# Minibinder variants against a Ruegeria molybdenum cofactor carrier

The target was a molybdenum cofactor carrier from Ruegeria, or possibly one domain of it.

Target sequence: MKESVQKPFKIIAGGQTGVDMAALEFARDNGFPYGGWVPRGRTNEAGEIPNDFLGLKETHSADVIERTQLNVESGDATLIFVDGSKSPGTDQTAVFAKEMNKPCCVVDVSAGLDACAEQIGAWLATTNVGVLNIAGPRYSEAPDLGPLVTRILERTLTHSEP

Starting binder sequence: MLTEEEFERILERLRELFRKYAREAYEKGKDLLYAGFQARKELRQEYPNLDYDEKMELMERHEEHVDKDYEREIRKARGEE

Here is the predicted structure of the unmutated complex.
Amino acid sequence: MKESVQKPFKIIAGGQTGVDMAALEFARDNGFPYGGWVPRGRTNEAGEIPNDFLGLKETHSADVIERTQLNVESGDATLIFVDGSKSPGTDQTAVFAKEMNKPCCVVDVSAGLDACAEQIGAWLATTNVGVLNIAGPRYSEAPDLGPLVTRILERTLTHSEP
Amino acid sequence: MLTEEEFERILERLRELFRKYAREAYEKGKDLLYAGFQARKELRQEYPNLDYDEKMELMERHEEHVDKDYEREIRKARGEE
């Protein structure tokens, strides 16, 4: 008997260094559908976004605010990771989510791996999300945040974790 | 999945909405981002069953027209045409 299949859970992000790239790498490496809008030229703080991220679409300009708007708009909800650092782009993501009346969960990684995973899991359980936009600081703003994001996403979204 | 004919028809509607909201953006001192968002918001109300890939395809196709359509509407609003 064929089971009813929900549409695949998809992760999207802006292709920036740091949190964005951690989310895309997580999705690719764990077989999640993924995508997102990136600036024209497929660039980020580290240079060119790796070509093996196939699901990405370029905006008409190199202005990062435009791809940020489109990613918040394209997602059903937005998950934001923060660590207390200053990040104007992350602040702008939250502003767009509020303006568009999109569900938005801000997770402070200082709460620890298990607490963050529990917060995100509870939020996802009460939010009907098919496409999740993930955002947070770039590498230069929060160099240690990407690996933590990867660990949190693994704990939250993969049931095969020991 | 939409056919090419359906994509083209919906794209024409998106461009129509974008031109409307480009004029509104000019009148309100808003910008191209405002016009794009308002147009897509109204389009989604008219086509509520588009899936993610269909929406992304329409938006990507529209990106080819955005600058030209916006500039033309601003020129019209200024009385330059």

The site on the target combined loop residues, including Trp37, Lys57 and His60, with helical residues such as Gln69, Leu70, Glu73 and Met100, and the strand residues Lys10, Ile12 and Val131. The 81-residue binder faced it with its second and third helices.

All structures were computed, and every outcome is a prediction from a modelled interface, not a measurement. Each variant was made from and compared with the reference, meaning the best design up to that point.

## 1. Methionine 56 to arginine

Changing methionine 56 to arginine was predicted to be strongly deleterious. In the binder's third helix, Met56 had rested against the target's Trp37, Lys57 and Ser74. The variant could not be placed reliably, but a positive charge beside Lys57 may have been unfavorable.

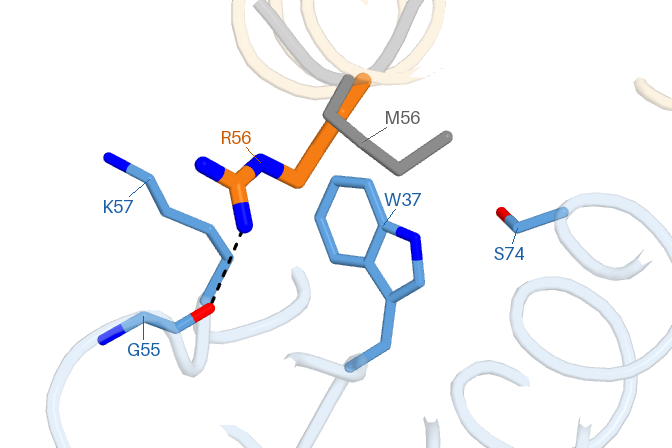
Methionine 56 to arginine, with the old side chain in gray, the new one in orange, and target residues including Trp37, Lys57 and Ser74 in blue. Only one of the repeated predictions is pictured each time, with dashes for its possible hydrogen bonds; some don't hold up in repeat predictions, and the text doesn't count them.

## 2. Arginine 40 to aspartate

The modelled interaction got much weaker with arginine 40 to aspartate. Arg40, in the binder's second helix, had formed a salt bridge with target Glu73. Reversing the charge probably turned attraction into repulsion, although the variant's pose was uncertain.

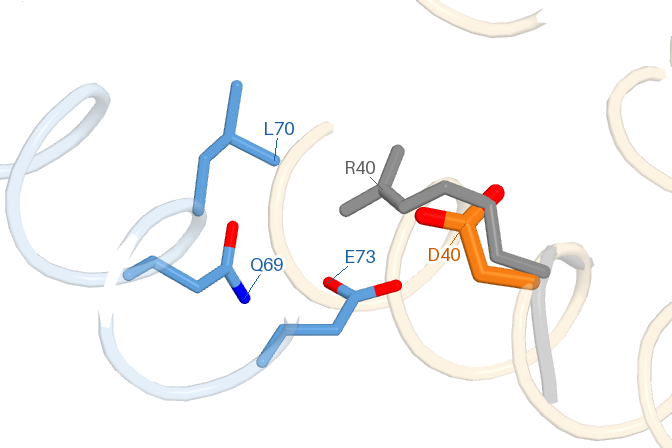
Arginine 40 to aspartate, overlaid on the reference pose, with target Gln69, Leu70 and Glu73.

## 3. Glutamate 4 to alanine and leucine 33 to alanine

Together, glutamate 4 to alanine and leucine 33 to alanine scored below the reference. Binder Glu4, in the first helix, had no lasting target contact, whereas Leu33, in the second, lay against target Ile65, Glu66 and Gln69. Lost leucine packing is a plausible cause, but neither edit was tried alone and no dependable pose emerged.

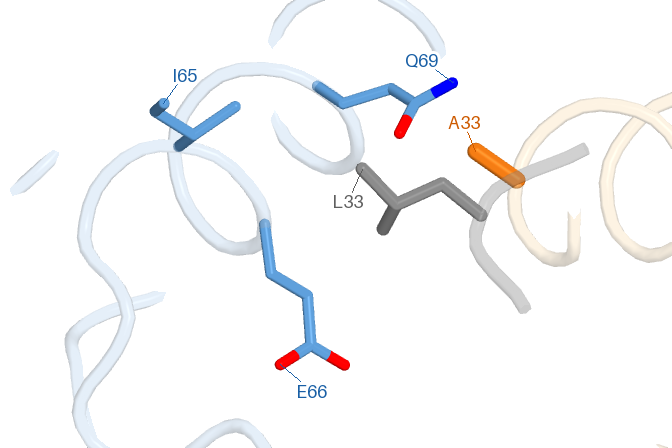
Leucine 33 to alanine beside target Ile65, Glu66 and Gln69.

## 4. Aspartate 51 to tryptophan

Aspartate 51 to tryptophan was predicted to impair binding. This binder loop residue had made no consistent contact with the target, and the variant's placement was unclear, so the contacts do not explain the result.

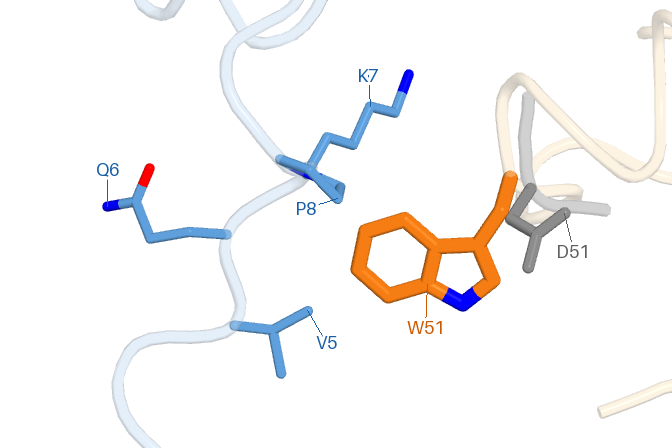
Aspartate 51 to tryptophan, with target Val5, Gln6, Lys7 and Pro8.

## 5. Leucine 33 to phenylalanine and methionine 56 to tyrosine

With leucine 33 to phenylalanine and methionine 56 to tyrosine, the design was predicted to bind far more weakly. Rigid rings replaced aliphatic side chains near target Ile65 and Trp37, respectively. Either might have fitted poorly, but the model settled on no reliable arrangement.

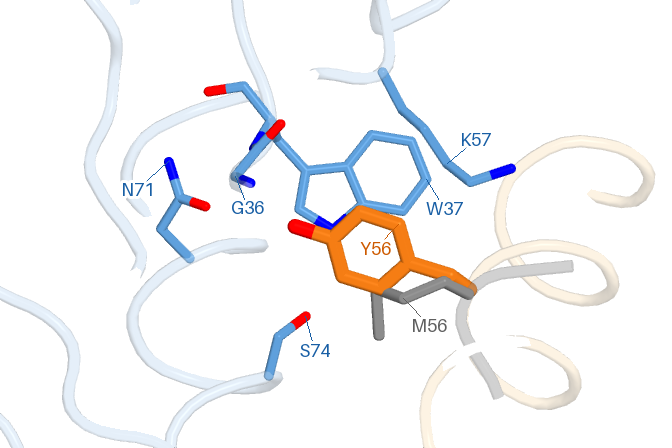
Methionine 56 to tyrosine among target Gly36, Trp37, Lys57 and Ser74.

## 6. Leucine 32 to threonine and methionine 56 to tryptophan

Pairing leucine 32 to threonine with methionine 56 to tryptophan scored far below the reference. Binder Leu32, in the second helix, had only grazed target His60, so suspicion falls on the bulky indole replacing the well-packed Met56. Without separate edits or a trustworthy pose, that remains an inference.

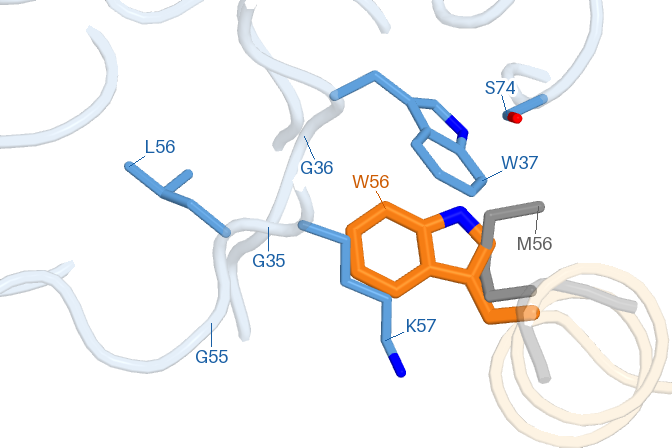
Methionine 56 to tryptophan near target Gly36, Trp37, Lys57 and Ser74.

## 7. Glutamate 63 to phenylalanine

The modelled interaction got much stronger with glutamate 63 to phenylalanine. Glu63, in the binder's third helix, had hydrogen-bonded to the side chain and backbone of target His60. Phenylalanine gave up those bonds, kept contact with His60 and reached the target's Trp37, Thr59 and Leu70.

Elsewhere, binder Leu33 lost its contacts with target Gln69, and binder Asp53 lost its salt bridge to target Lys10. Covering a largely nonpolar patch apparently outweighed these losses. This variant became the reference.

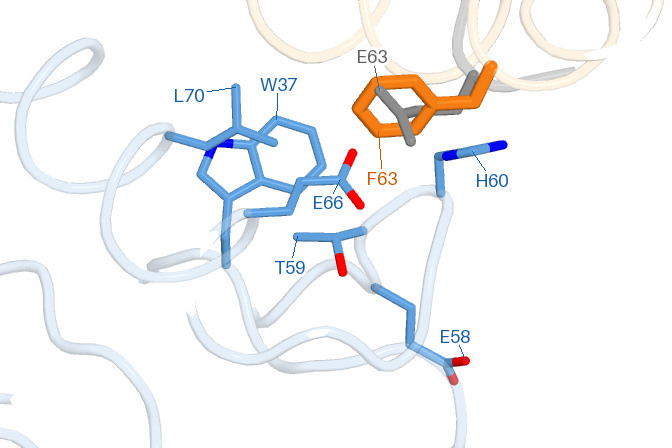
Glutamate 63 to phenylalanine, with target Trp37, Thr59, His60 and Leu70.

## 8. Phenylalanine 37 to lysine

Phenylalanine 37 to lysine was predicted to be deleterious. The ring, on the binder's second helix, had lain against target Glu73 and Met100, while lysine merely brushed Gln69 and formed no salt bridge with Glu73. Binder Asp53 regained its bridge to target Lys10, which seemingly could not offset the lost packing.

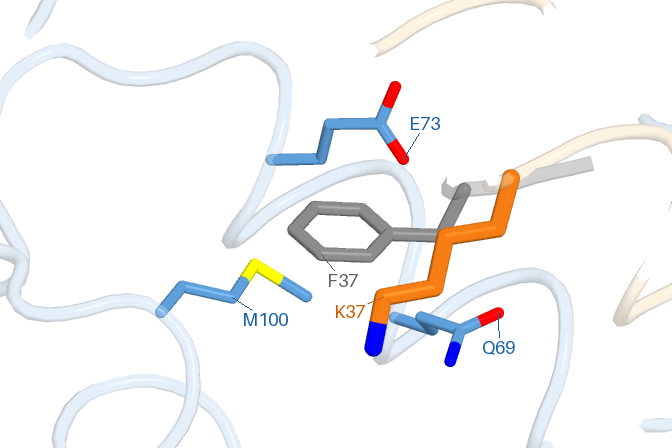
Phenylalanine 37 to lysine beside target Gln69, Glu73 and Met100.

## 9. Arginine 44 to leucine

Changing arginine 44 to leucine was predicted to be neutral. Arg44, in the binder's second helix, had made a salt bridge with target Glu73, and leucine found no stable partner. The bridge may have been dispensable because binder Arg40 also paired with Glu73. The reference was unchanged.

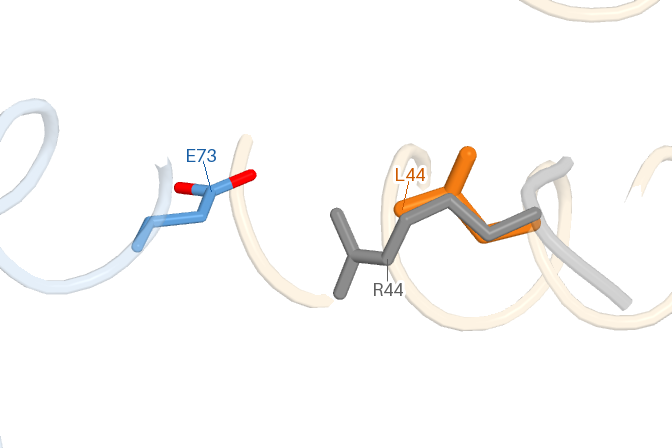
Arginine 44 to leucine, with target Glu73.

## 10. Tyrosine 52 to valine

Tyrosine 52 to valine scored about level with the reference. From the binder's third helix, tyrosine had touched target Lys10, Ile12 and Val131, of which valine kept only Val131. Other contacts may have compensated: binder Asp53 paired with target Lys10, and binder Met56 reached target Gly36 and Ser74. The edit was not kept.

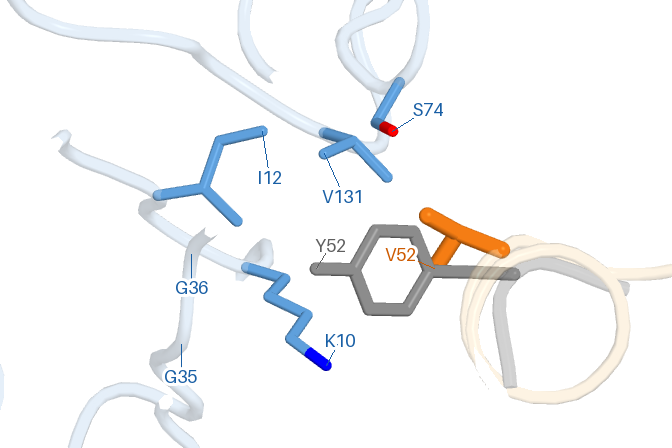
Tyrosine 52 to valine near target Lys10, Ile12 and Val131.

## 11. Arginine 40 to leucine and glutamate 60 to asparagine

Combining arginine 40 to leucine with glutamate 60 to asparagine was predicted to impair binding severely. Each edit removed a salt-bridging charge, since binder Arg40 had paired with target Glu73 and binder Glu60, in the third helix, with target Lys57. The variant had no convincing pose, and the loss cannot be divided between the edits.

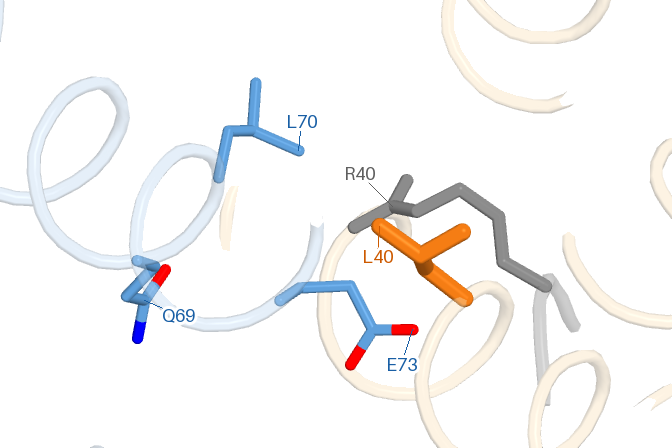
Arginine 40 to leucine beside target Gln69, Leu70 and Glu73.

## 12. Methionine 56 to tyrosine

On its own, methionine 56 to tyrosine made the modelled interaction much weaker. Tyrosine still touched target Trp37 and Lys57, and added packing and a backbone hydrogen bond at target Gly36. These contacts do not explain the drop, though the space may suit a slender, flexible side chain better than a ring.

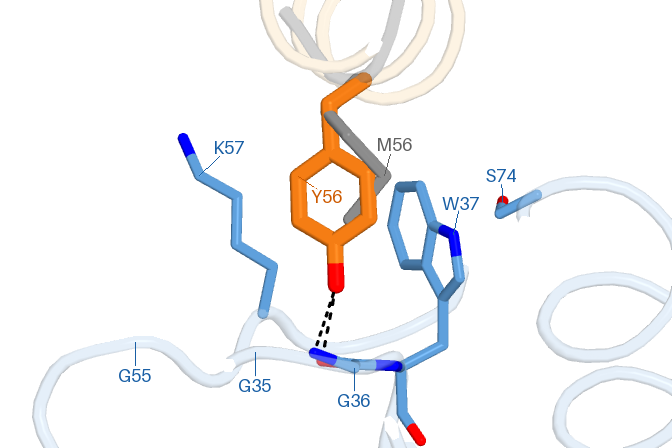
Methionine 56 to tyrosine, with target Gly36, Trp37 and Lys57.

## 13. Arginine 44 to leucine and methionine 59 to leucine

With arginine 44 to leucine and methionine 59 to leucine, the design was predicted to bind more tightly. Leu59, in the binder's third helix, met target Trp37 as methionine had, while position 44 again lost its salt bridge. Binder Arg40 gained contact with target Leu70, and binder Asp53 paired with target Lys10.

Because the edit at 44 had been neutral alone, the gain probably came from Leu59, perhaps through a better fit against Trp37. Both edits entered the reference.

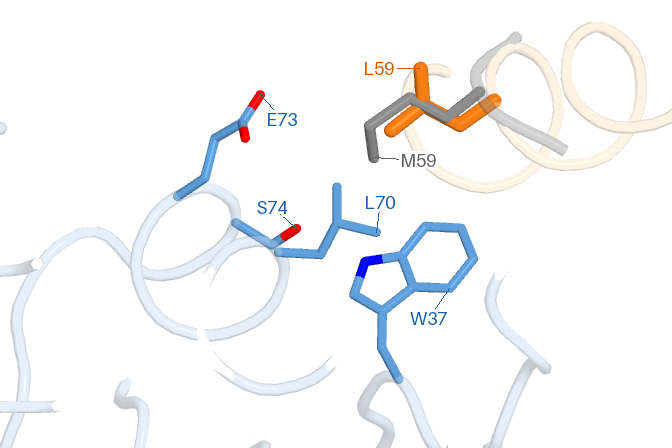
Methionine 59 to leucine among target Trp37, Leu70, Glu73 and Ser74.

## 14. Phenylalanine 63 to serine

Phenylalanine 63 to serine scored far below the reference. The ring had spanned target Trp37, Thr59, His60 and Leu70, whereas the small, polar serine hardly reached His60. Leaving that patch uncovered likely cost much more than binder Leu33 gained by touching target Ile65.

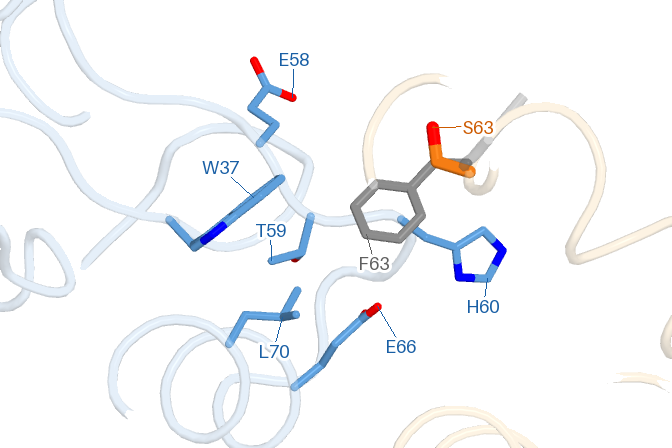
Phenylalanine 63 to serine near target Trp37, Thr59, His60 and Leu70.

## 15. Phenylalanine 63 to glutamate

Returning phenylalanine 63 to glutamate was predicted to be highly deleterious. Glutamate touched target Trp37 and His60 and bonded to the latter's backbone, but missed Thr59 and Leu70. Binder Leu33 recovered contacts, while binder Tyr52 and Asp53 lost some. As with serine, a polar group seemed a poor substitute for the ring.

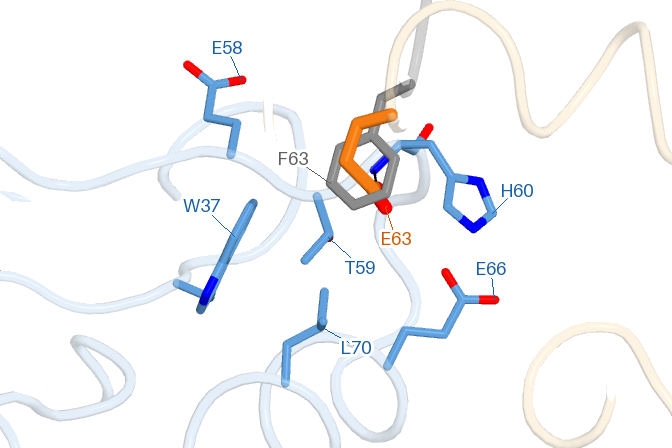
Phenylalanine 63 to glutamate beside target Trp37, Thr59, His60 and Leu70.

## 16. Leucine 59 to phenylalanine

Leucine 59 to phenylalanine was predicted to improve binding. Leucine had touched only target Trp37, but the larger ring also reached Leu70, plausibly filling out the nonpolar cluster around binder Phe63. The binder's Leu33 and Phe37 gained packing against target Asp63 and Phe96, respectively, and its Arg40 hydrogen-bonded to target Gln69. The edit was carried forward.

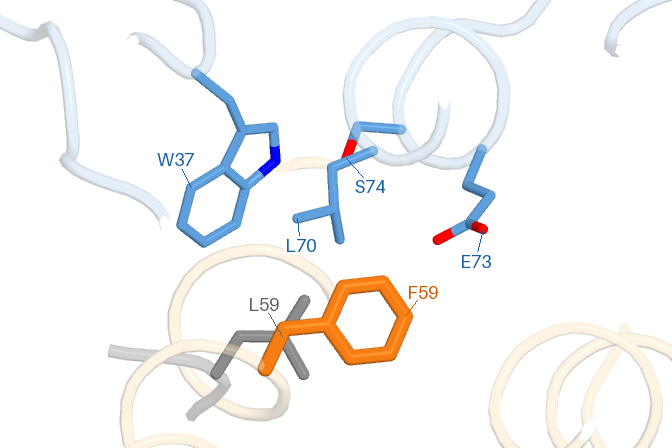
Leucine 59 to phenylalanine, with target Trp37, Leu70, Glu73 and Ser74.

## 17. Tyrosine 52 to phenylalanine

The modelled interaction stayed about the same with tyrosine 52 to phenylalanine. The ring still lay against target Lys10, Ile12 and Val131, but lost contact with Ser74 and the hydrogen bond to the Gly36 backbone. Binder Leu33 and Phe37 also shed some packing. The hydroxyl appeared to contribute little, and the reference kept tyrosine.

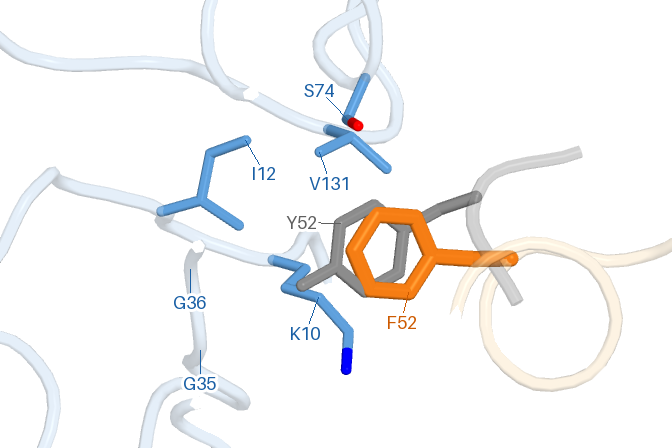
Tyrosine 52 to phenylalanine among target Lys10, Ile12, Gly36 and Val131.

## The final design and what the predictions favor

The best design was variant 16, which scored far above the start. Its net edits were arginine 44 to leucine, methionine 59 to phenylalanine and glutamate 63 to phenylalanine.

Final binder sequence: MLTEEEFERILERLRELFRKYAREAYEKGKDLLYAGFQARKELLQEYPNLDYDEKMELFERHFEHVDKDYEREIRKARGEE

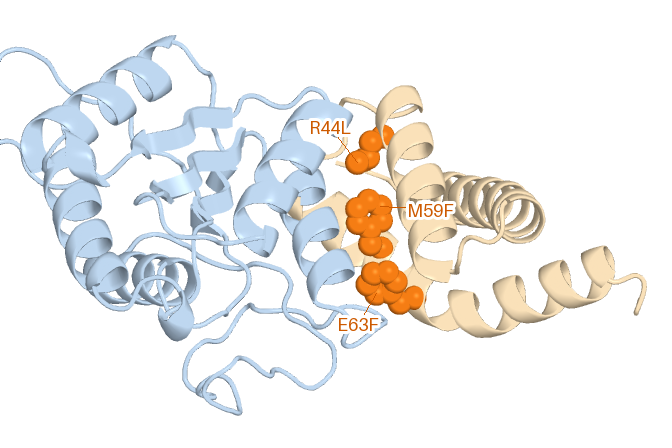
The final complex, with the target in pale blue, the binder in pale orange and side chains that differ from the start as orange spheres.

Above all, the predictions favor covering the target's Trp37 and Leu70 with phenylalanines at binder positions 63 and 59. Nearby position 56 favors the flexible, uncharged methionine. Around this core, they favor keeping binder Phe37 against target Met100 and binder Arg40 paired with target Glu73. Binder Glu60 opposite target Lys57 may also matter, though it was never edited alone. Binder positions 44 and 52 were more tolerant, accepting leucine at 44 and valine or phenylalanine at 52.

On the binder, the predictions argue against serine or glutamate at 63, arginine or large rings at 56, a negative charge at 40, lysine at 37 and tryptophan at 51. At positions 56 and 63, they favor a well-fitting nonpolar side chain even over one that adds a hydrogen bond.